The binder covers a patch of its target where a short loop and the strands flanking it lie beside a helix. This surface offers exposed backbone for hydrogen bonding, a cluster of nonpolar side chains and a group of acidic ones. The target is an FeS cluster biogenesis domain-containing protein from Weissella, and the binder is a nanobody. All structures and binding effects described here come from computation, not experiment.

Target sequence: MDLEFSDDVMMRIKKHLNADTVVVLDFDDGVGPFSKVGICSLDTAFKLVLTTKAAATPEFDAEIESNLGQVLIKDYSKEQLDQQMTVIQDDNLNLVLKGAGGILDGHMQMIDLQNK

Starting nanobody: EVQLVESGGGLVQPGGSLRLSCAASGFTISDYSMSWVRQAPGKGLEWIGRIAILGDTKYNPSLQSLVTISRDNSKNTLYLQMNSLRAEDTATYYCARGSFSNLKRLDYWGQGTTVTVSS

Predicted starting complex, target first:
Amino acid sequence: MDLEFSDDVMMRIKKHLNADTVVVLDFDDGVGPFSKVGICSLDTAFKLVLTTKAAATPEFDAEIESNLGQVLIKDYSKEQLDQQMTVIQDDNLNLVLKGAGGILDGHMQMIDLQNK
Amino acid sequence: EVQLVESGGGLVQPGGSLRLSCAASGFTISDYSMSWVRQAPGKGLEWIGRIAILGDTKYNPSLQSLVTISRDNSKNTLYLQMNSLRAEDTATYYCARGSFSNLKRLDYWGQGTTVTVSS
């Protein structure tokens, strides 16, 4: 299972990276510290979260390979993901998570929680 | 122009250790994931592992106890430390740019350095 960030998305992410950064692809189902209760739609199912090693909780028990490195996920969220995925940026700076069969999340947010 | 130049290969005794280097030019090594790959004589390419942009490492499970990948960003250089070498580790060793074990997704390759493990 592989995730590729486009060059423009990589540039946005790199601005926030440090030695303690952990990257999470969070299925927004109300489980875990980064998920909002009651948000579950086909267009906004995930968030890209930048957090710290200390803030990563046991729910993030699996990883996927990316051109950035390991991205943490909740293992059961694999059912919502494809074997090969990309993250691109639209004209409004929204992140778009794409799989082999089409768009998985058309309006994915990147959230930096490293100082929260 | 992107270039990758491997060095540090040679003849080593069984049970020995060796550190290979990969000097990168034309790009900043810390901006990319970097992989090591080897090819034994008469065999196909075997992905050894990678160090990612985030600094985490991933290895081929069959090799993970024998190898360590690191980088020195101030020298723009990737390293492969190999320990407890055996005759079957005789191969040409390549560095390549990319993180995936699917070798078709590695975009730039060095010319390779040859390691021979023999008594």

Residues are numbered sequentially along each chain, without an antibody numbering scheme. Of the nanobody's binding loops, CDR1 reaches target Lys14 and Asn67, CDR2 lies along the stretch around target Leu68, and CDR3 meets target Asp2, Glu4 and Glu65. Each design is a mutation of the current lead, the best nanobody so far, which at first is the starting sequence.

## Design 1: Leu54 to Thr

Leu54 in CDR2 rests against target Leu17, Val23 and Leu68, and shares a backbone hydrogen bond with Leu68. With Thr here, the nanobody is predicted to bind more weakly. No reliable pose emerges, but a shorter, more polar side chain probably covers this nonpolar cluster less well.

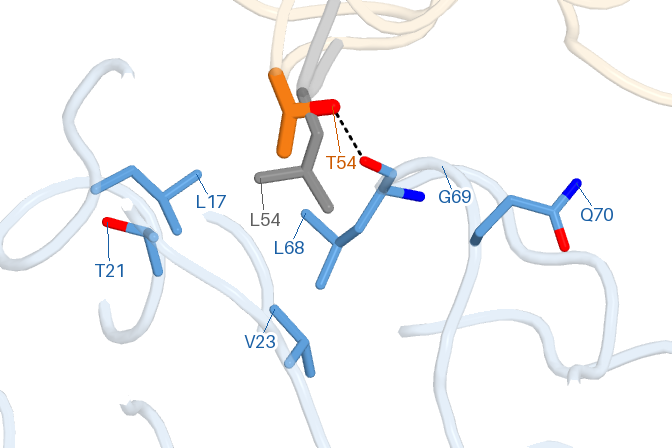
Leu54 to Thr near target Leu17, Val23 and Leu68, with the old side chain gray, the new one orange and target residues blue. These views use one predicted model apiece and draw its polar contacts as dashes; a bond that most other predictions lack is treated as absent in the text.

## Design 2: Ala52 to Leu

Ala52, also in CDR2, only grazes target Leu68 and Gly69. Enlarging it to Leu is computed to be unfavorable. The new contacts are uncertain, although there may simply be too little room so close to the target's backbone.

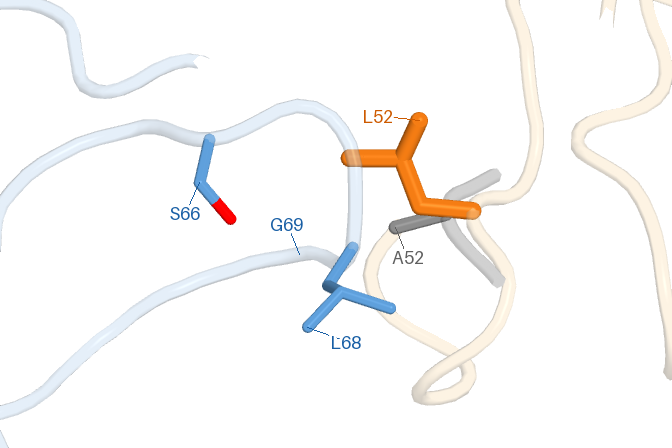
Ala52 to Leu, with target Ser66, Leu68 and Gly69.

## Design 3: Ala52 to Gln

The same Ala, lightly touching target Leu68 and Gly69, now becomes the polar, flexible Gln. This is a poorer predicted binder, with no dependable pose. Since Leu and Gln differ in polarity, their bulk is the likelier shared problem.

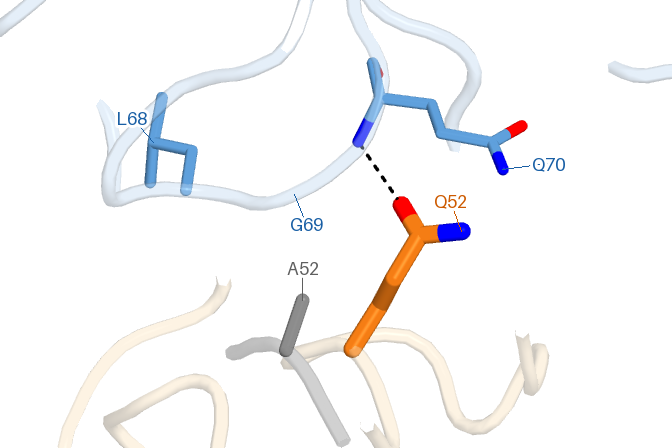
Ala52 to Gln, with target Leu68, Gly69 and Gln70.

## Design 4: Asp56 to Ile

Asp56 in CDR2 lies against target Gln70 and hydrogen-bonds to its backbone. The mutation to Ile is computed to be unfavorable, so the starting sequence remains the current lead. The complex cannot be modelled with confidence, but Ile has no side-chain oxygen to accept that bond, a plausible cost.

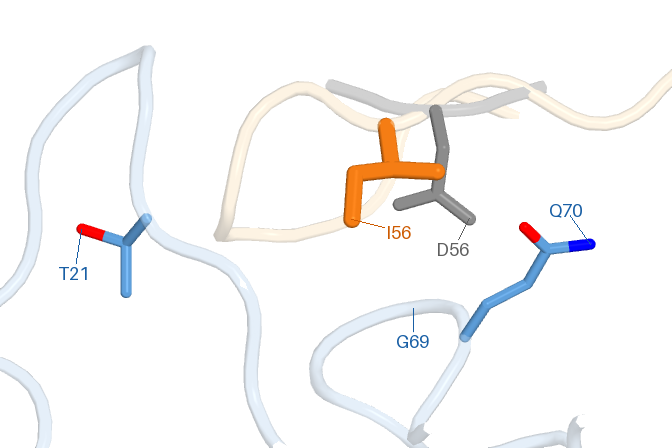
Asp56 to Ile, with target Thr21, Gly69 and Gln70.

## Design 5: Ile53 to Val

Ile53 in CDR2 meets target Leu68 through both packing and a backbone hydrogen bond. Shortened by one carbon to Val, it gives a design that is predicted to bind more tightly and becomes the current lead.

Val53 nestles against target Met10, Lys14 and Leu68, and its backbone bonds to that of target Asn67. Binder Lys58 and Ser99 gain packing against target Glu65 and Asn67 respectively, while binder Asp31 loses its backbone bond to target Lys14 and binder Leu54 leaves target Val23. The smaller side chain may let the loop seat more comfortably.

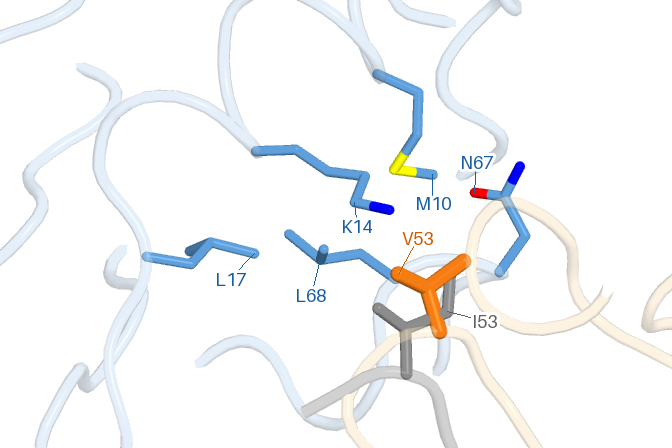
Ile53 to Val, with target Met10, Lys14, Asn67 and Leu68.

## Design 6: Leu54 to Met

Binder Leu54 now touches target Leu17 and Leu68, still bonding to the latter's backbone. Met yields a better predicted binder and is carried forward with Val53.

Met54 keeps those contacts and adds target Thr21 and Val23, while the backbone of binder Ser30 gains a hydrogen bond to target Lys14. A long, flexible, nonpolar chain seems to span this cluster best, which also fits the result with Thr.

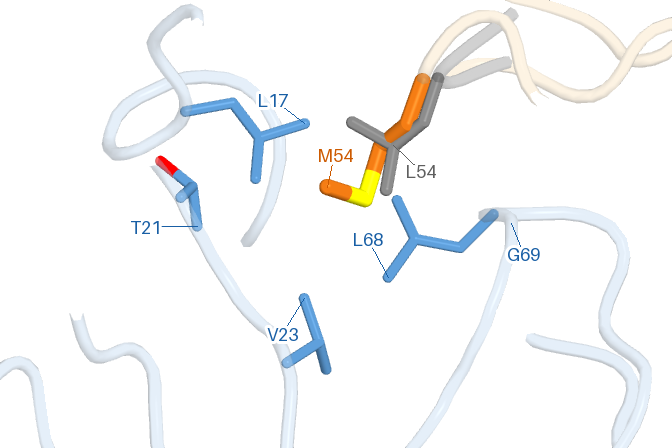
Leu54 to Met, with target Leu17, Thr21, Val23 and Leu68.

## Design 7: Val53 to Ser

In the current lead, Val53 sits among target Met10, Lys14 and Leu68, pairing its backbone with target Asn67 and Leu68. The Ser design is predicted to bind far more weakly. Its pose is unreliable, but Ser is probably too small and polar for a site that accepts Ile and prefers Val.

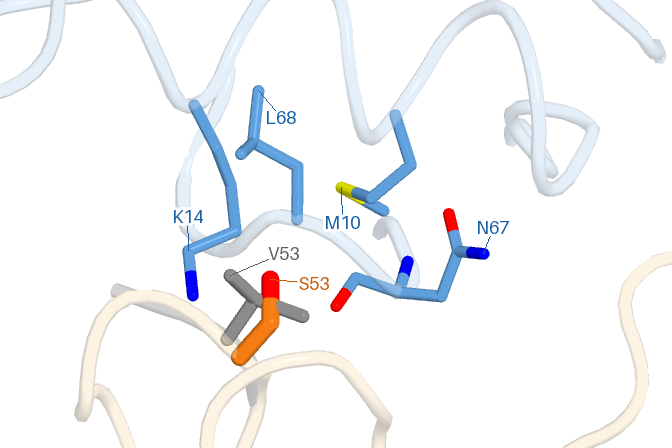
Val53 to Ser, laid onto the earlier design's pose, with target Met10, Lys14, Asn67 and Leu68.

## Design 8: Ala52 to Ser

Binder Ala52 now brushes the target from Ser66 through Gly69. Adding a hydroxyl to make Ser is computed to be strongly unfavorable.

Ser52 does hydrogen-bond to the backbone of target Leu68, but binder Arg50 loses its bond to the backbone of target Ser66. The new bond may not repay the cost of stripping water from the hydroxyl and disturbing a neighbor.

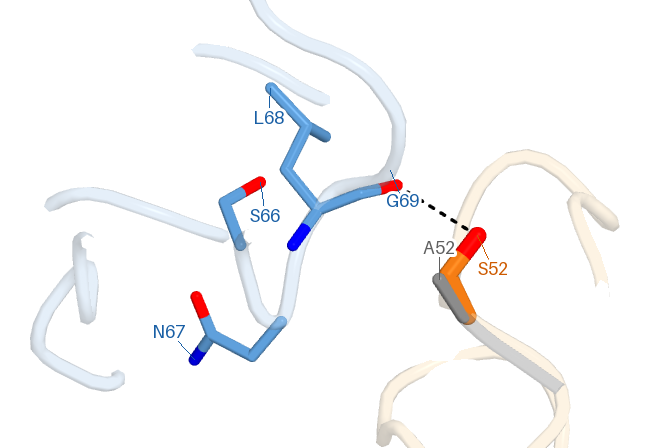
Ala52 to Ser, with target Ser66, Asn67, Leu68 and Gly69.

## Design 9: Ala52 to Gly

Gly removes the methyl group of binder Ala52, which skims target Ser66 through Gly69. The result is a much poorer predicted binder.

Gly52 retains only faint contact with target Leu68 and Gly69. Some packing is gained elsewhere, but binder Ser30 and Arg50 lose their hydrogen bonds to target Lys14 and Ser66. The methyl plausibly fills a small space and restrains the loop.

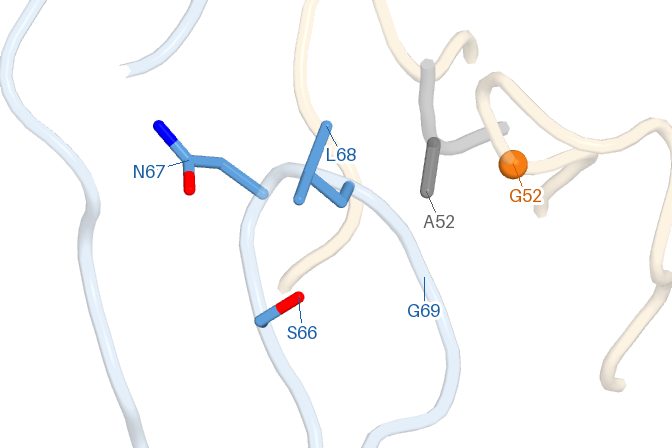
Ala52 to Gly, with target Ser66 through Gly69.

## Design 10: Leu103 to Phe

Leu103 in CDR3 makes no consistent contact with the target. With Phe in its place, the nanobody is predicted to bind much more weakly.

The ring reaches target Glu65, Ser66 and Asn67, and the pose shifts. Other contacts appear, but the hydrogen bonds from binder Ser30 and Arg50 disappear, as does the packing of binder Ser33. The added contacts apparently displace a better arrangement.

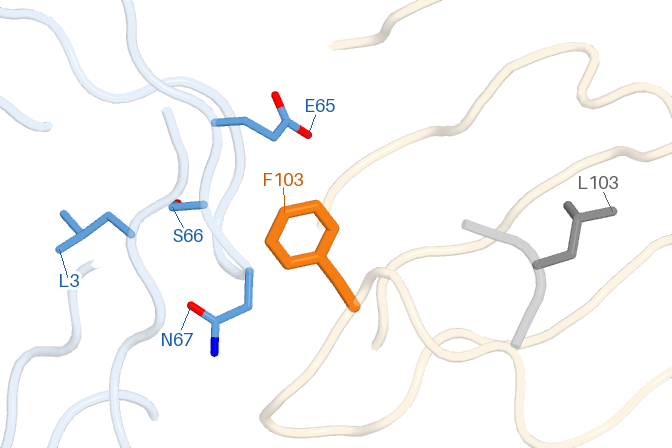
Leu103 to Phe, with the old binder laid onto the new pose beside target Glu65, Ser66 and Asn67.

## Design 11: Ser33 to Ala

Ser33 in CDR1 leans on target Asn67. Removing its hydroxyl to leave Ala is computed to be favorable, and Ala33 joins Val53 and Met54 in the current lead.

Ala33 keeps that contact, though binder Phe100 loses its own with Asn67. Next door, binder Tyr32 gains packing and a hydrogen bond with target Asp7. The hydroxyl may have been dispensable by this stage, and its removal may let CDR1 settle against the helix.

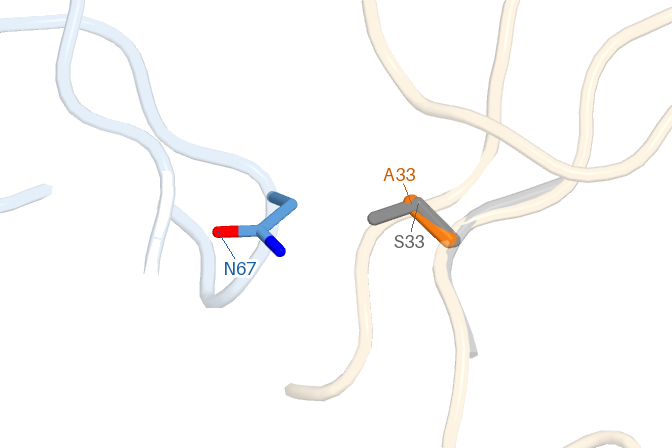
Ser33 to Ala, with target Asn67.

## Design 12: Ala52 to Gly, alongside Ala33

Binder Ala52 still lightly contacts target Ser66 through Gly69. In this new background, Gly is computed to be highly unfavorable once more.

Gly52 just grazes target Leu68 and Gly69. Binder Arg50 gains a salt bridge to target Glu65, but CDR1 loses hydrogen bonds to target Asp7 and Lys14. The repetition suggests that Ala52 helps position its neighbors.

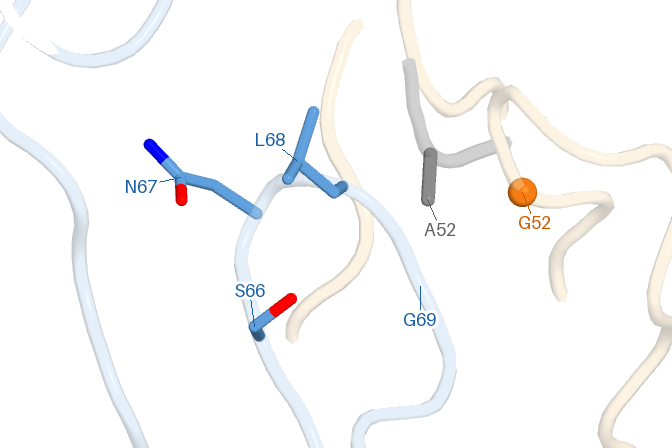
Ala52 to Gly, beside target Ser66, Asn67, Leu68 and Gly69.

## Design 13: Phe100 to Tyr

Phe100 in CDR3 lies across target Asp2, Glu4, Glu65 and Ser66, and Tyr adds a hydroxyl to its ring. This design is a far poorer predicted binder.

Tyr100 packs against target Asp2 alone, and binder Tyr32 loses hold of target Asp7. Accommodating the hydroxyl probably pulls the ring out of place.

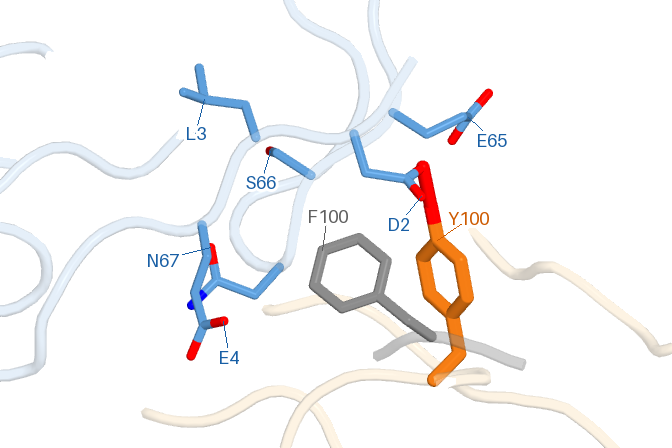
Phe100 to Tyr, with target Asp2, Glu4, Glu65 and Ser66.

## Design 14: Asp31 to Tyr

Asp31 in CDR1 touches target Met11 and forms a salt bridge with target Lys14. Tyr leaves predicted binding about the same, and the current lead keeps Asp.

Tyr31 rests on both target residues, and binder Ser30 loses its backbone bond to Lys14. Packing by the ring may offset the lost polar interactions.

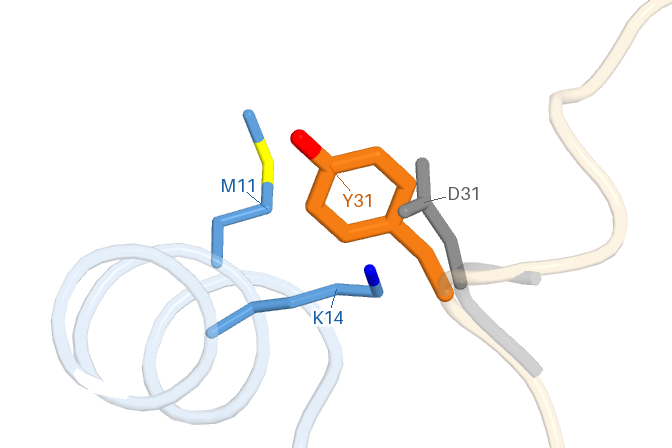
Asp31 to Tyr, with target Met11 and Lys14.

## Design 15: Lys58 to Asn

Lys58 in CDR2 runs alongside target Glu65 and forms a salt bridge with it. The design carrying the shorter, neutral Asn is predicted to bind far more weakly.

Asn58 scarcely reaches Glu65, and CDR1 loses contacts with target Asp7 and Met11. Binder Arg50 picks up a salt bridge to Glu65, apparently without compensating. Both the length and the charge of Lys may matter.

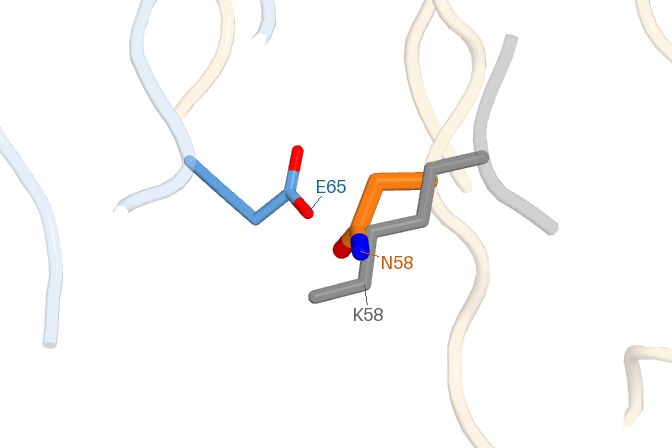
Lys58 to Asn, with target Glu65.

## Design 16: Tyr32 to Phe

Tyr32 in CDR1 both presses against target Asp7 and hydrogen-bonds to it. The mutation to Phe is computed to be roughly neutral, so Tyr stays. Phe32 preserves the packing without the bond, suggesting that the hydroxyl adds little.

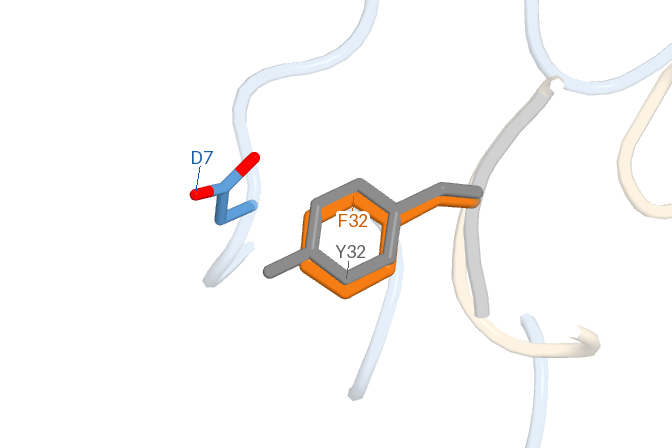
Tyr32 to Phe, with target Asp7.

## Design 17: Ser99 to Asp

Ser99 in CDR3 hydrogen-bonds to the backbone of target Ser66 and touches target Asn67. Introducing Asp makes a much poorer predicted binder.

Asp99 still touches Asn67 and bonds to its backbone instead. Despite some gains elsewhere, binder Phe100 loses target Glu65 and binder Tyr32 loses target Asp7. A carboxylate cannot donate a hydrogen bond as Ser can, and its charge may sit poorly near the acidic patch.

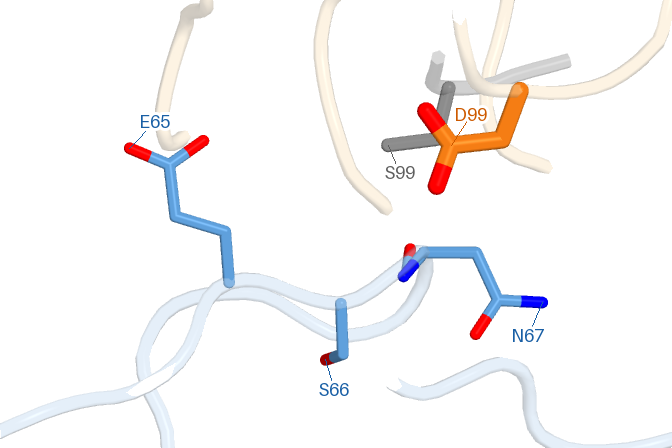
Ser99 to Asp, with target Glu65, Ser66 and Asn67.

## What this surface asks of a binder

The best overall is design 11, combining Ile53 to Val, Leu54 to Met and Ser33 to Ala. It is predicted to bind far more tightly than the start, with a confidently modelled interface.

Final nanobody: EVQLVESGGGLVQPGGSLRLSCAASGFTISDYAMSWVRQAPGKGLEWIGRIAVMGDTKYNPSLQSLVTISRDNSKNTLYLQMNSLRAEDTATYYCARGSFSNLKRLDYWGQGTTVTVSS

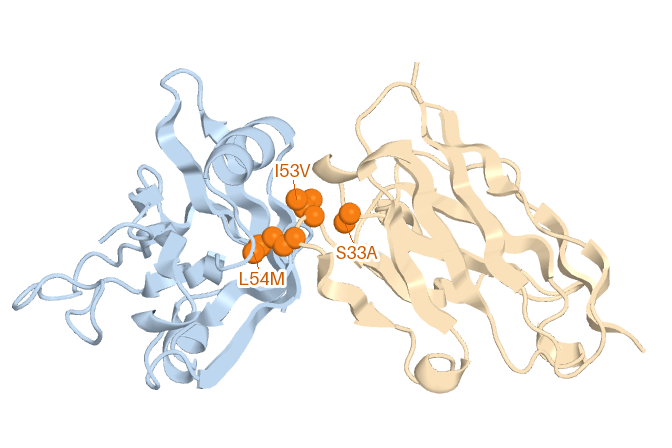
The whole final complex, with the target pale blue, the binder pale orange and the side chains that differ from the start as orange spheres.

The predictions favor a closely fitted, nonpolar CDR2 whose backbone pairs with target Asn67 and Leu68. That means Ala at binder position 52, a compact Val at 53 facing the helix, and a flexible Met at 54 reaching target Leu17, Thr21 and Val23.

Around this core, they favor binder Asp56 and Ser99 for hydrogen bonds to the target's backbone. On the acidic patch they favor a long, positive Lys58 and the plain ring of Phe100, accompanied by binder Arg105, whose modelled salt bridges to target Asp2 and Glu4 are untested by mutation. In CDR1, Ala is preferred at 33, while 31 tolerates Asp or Tyr and 32 tolerates Tyr or Phe.

The predictions argue against enlarging or removing the methyl at binder position 52, small polar residues at 53 or 54, a negative charge at 99, a hydroxyl at 100 and a Phe at 103. On this surface, a new contact is expected to help only when it leaves the central fit intact.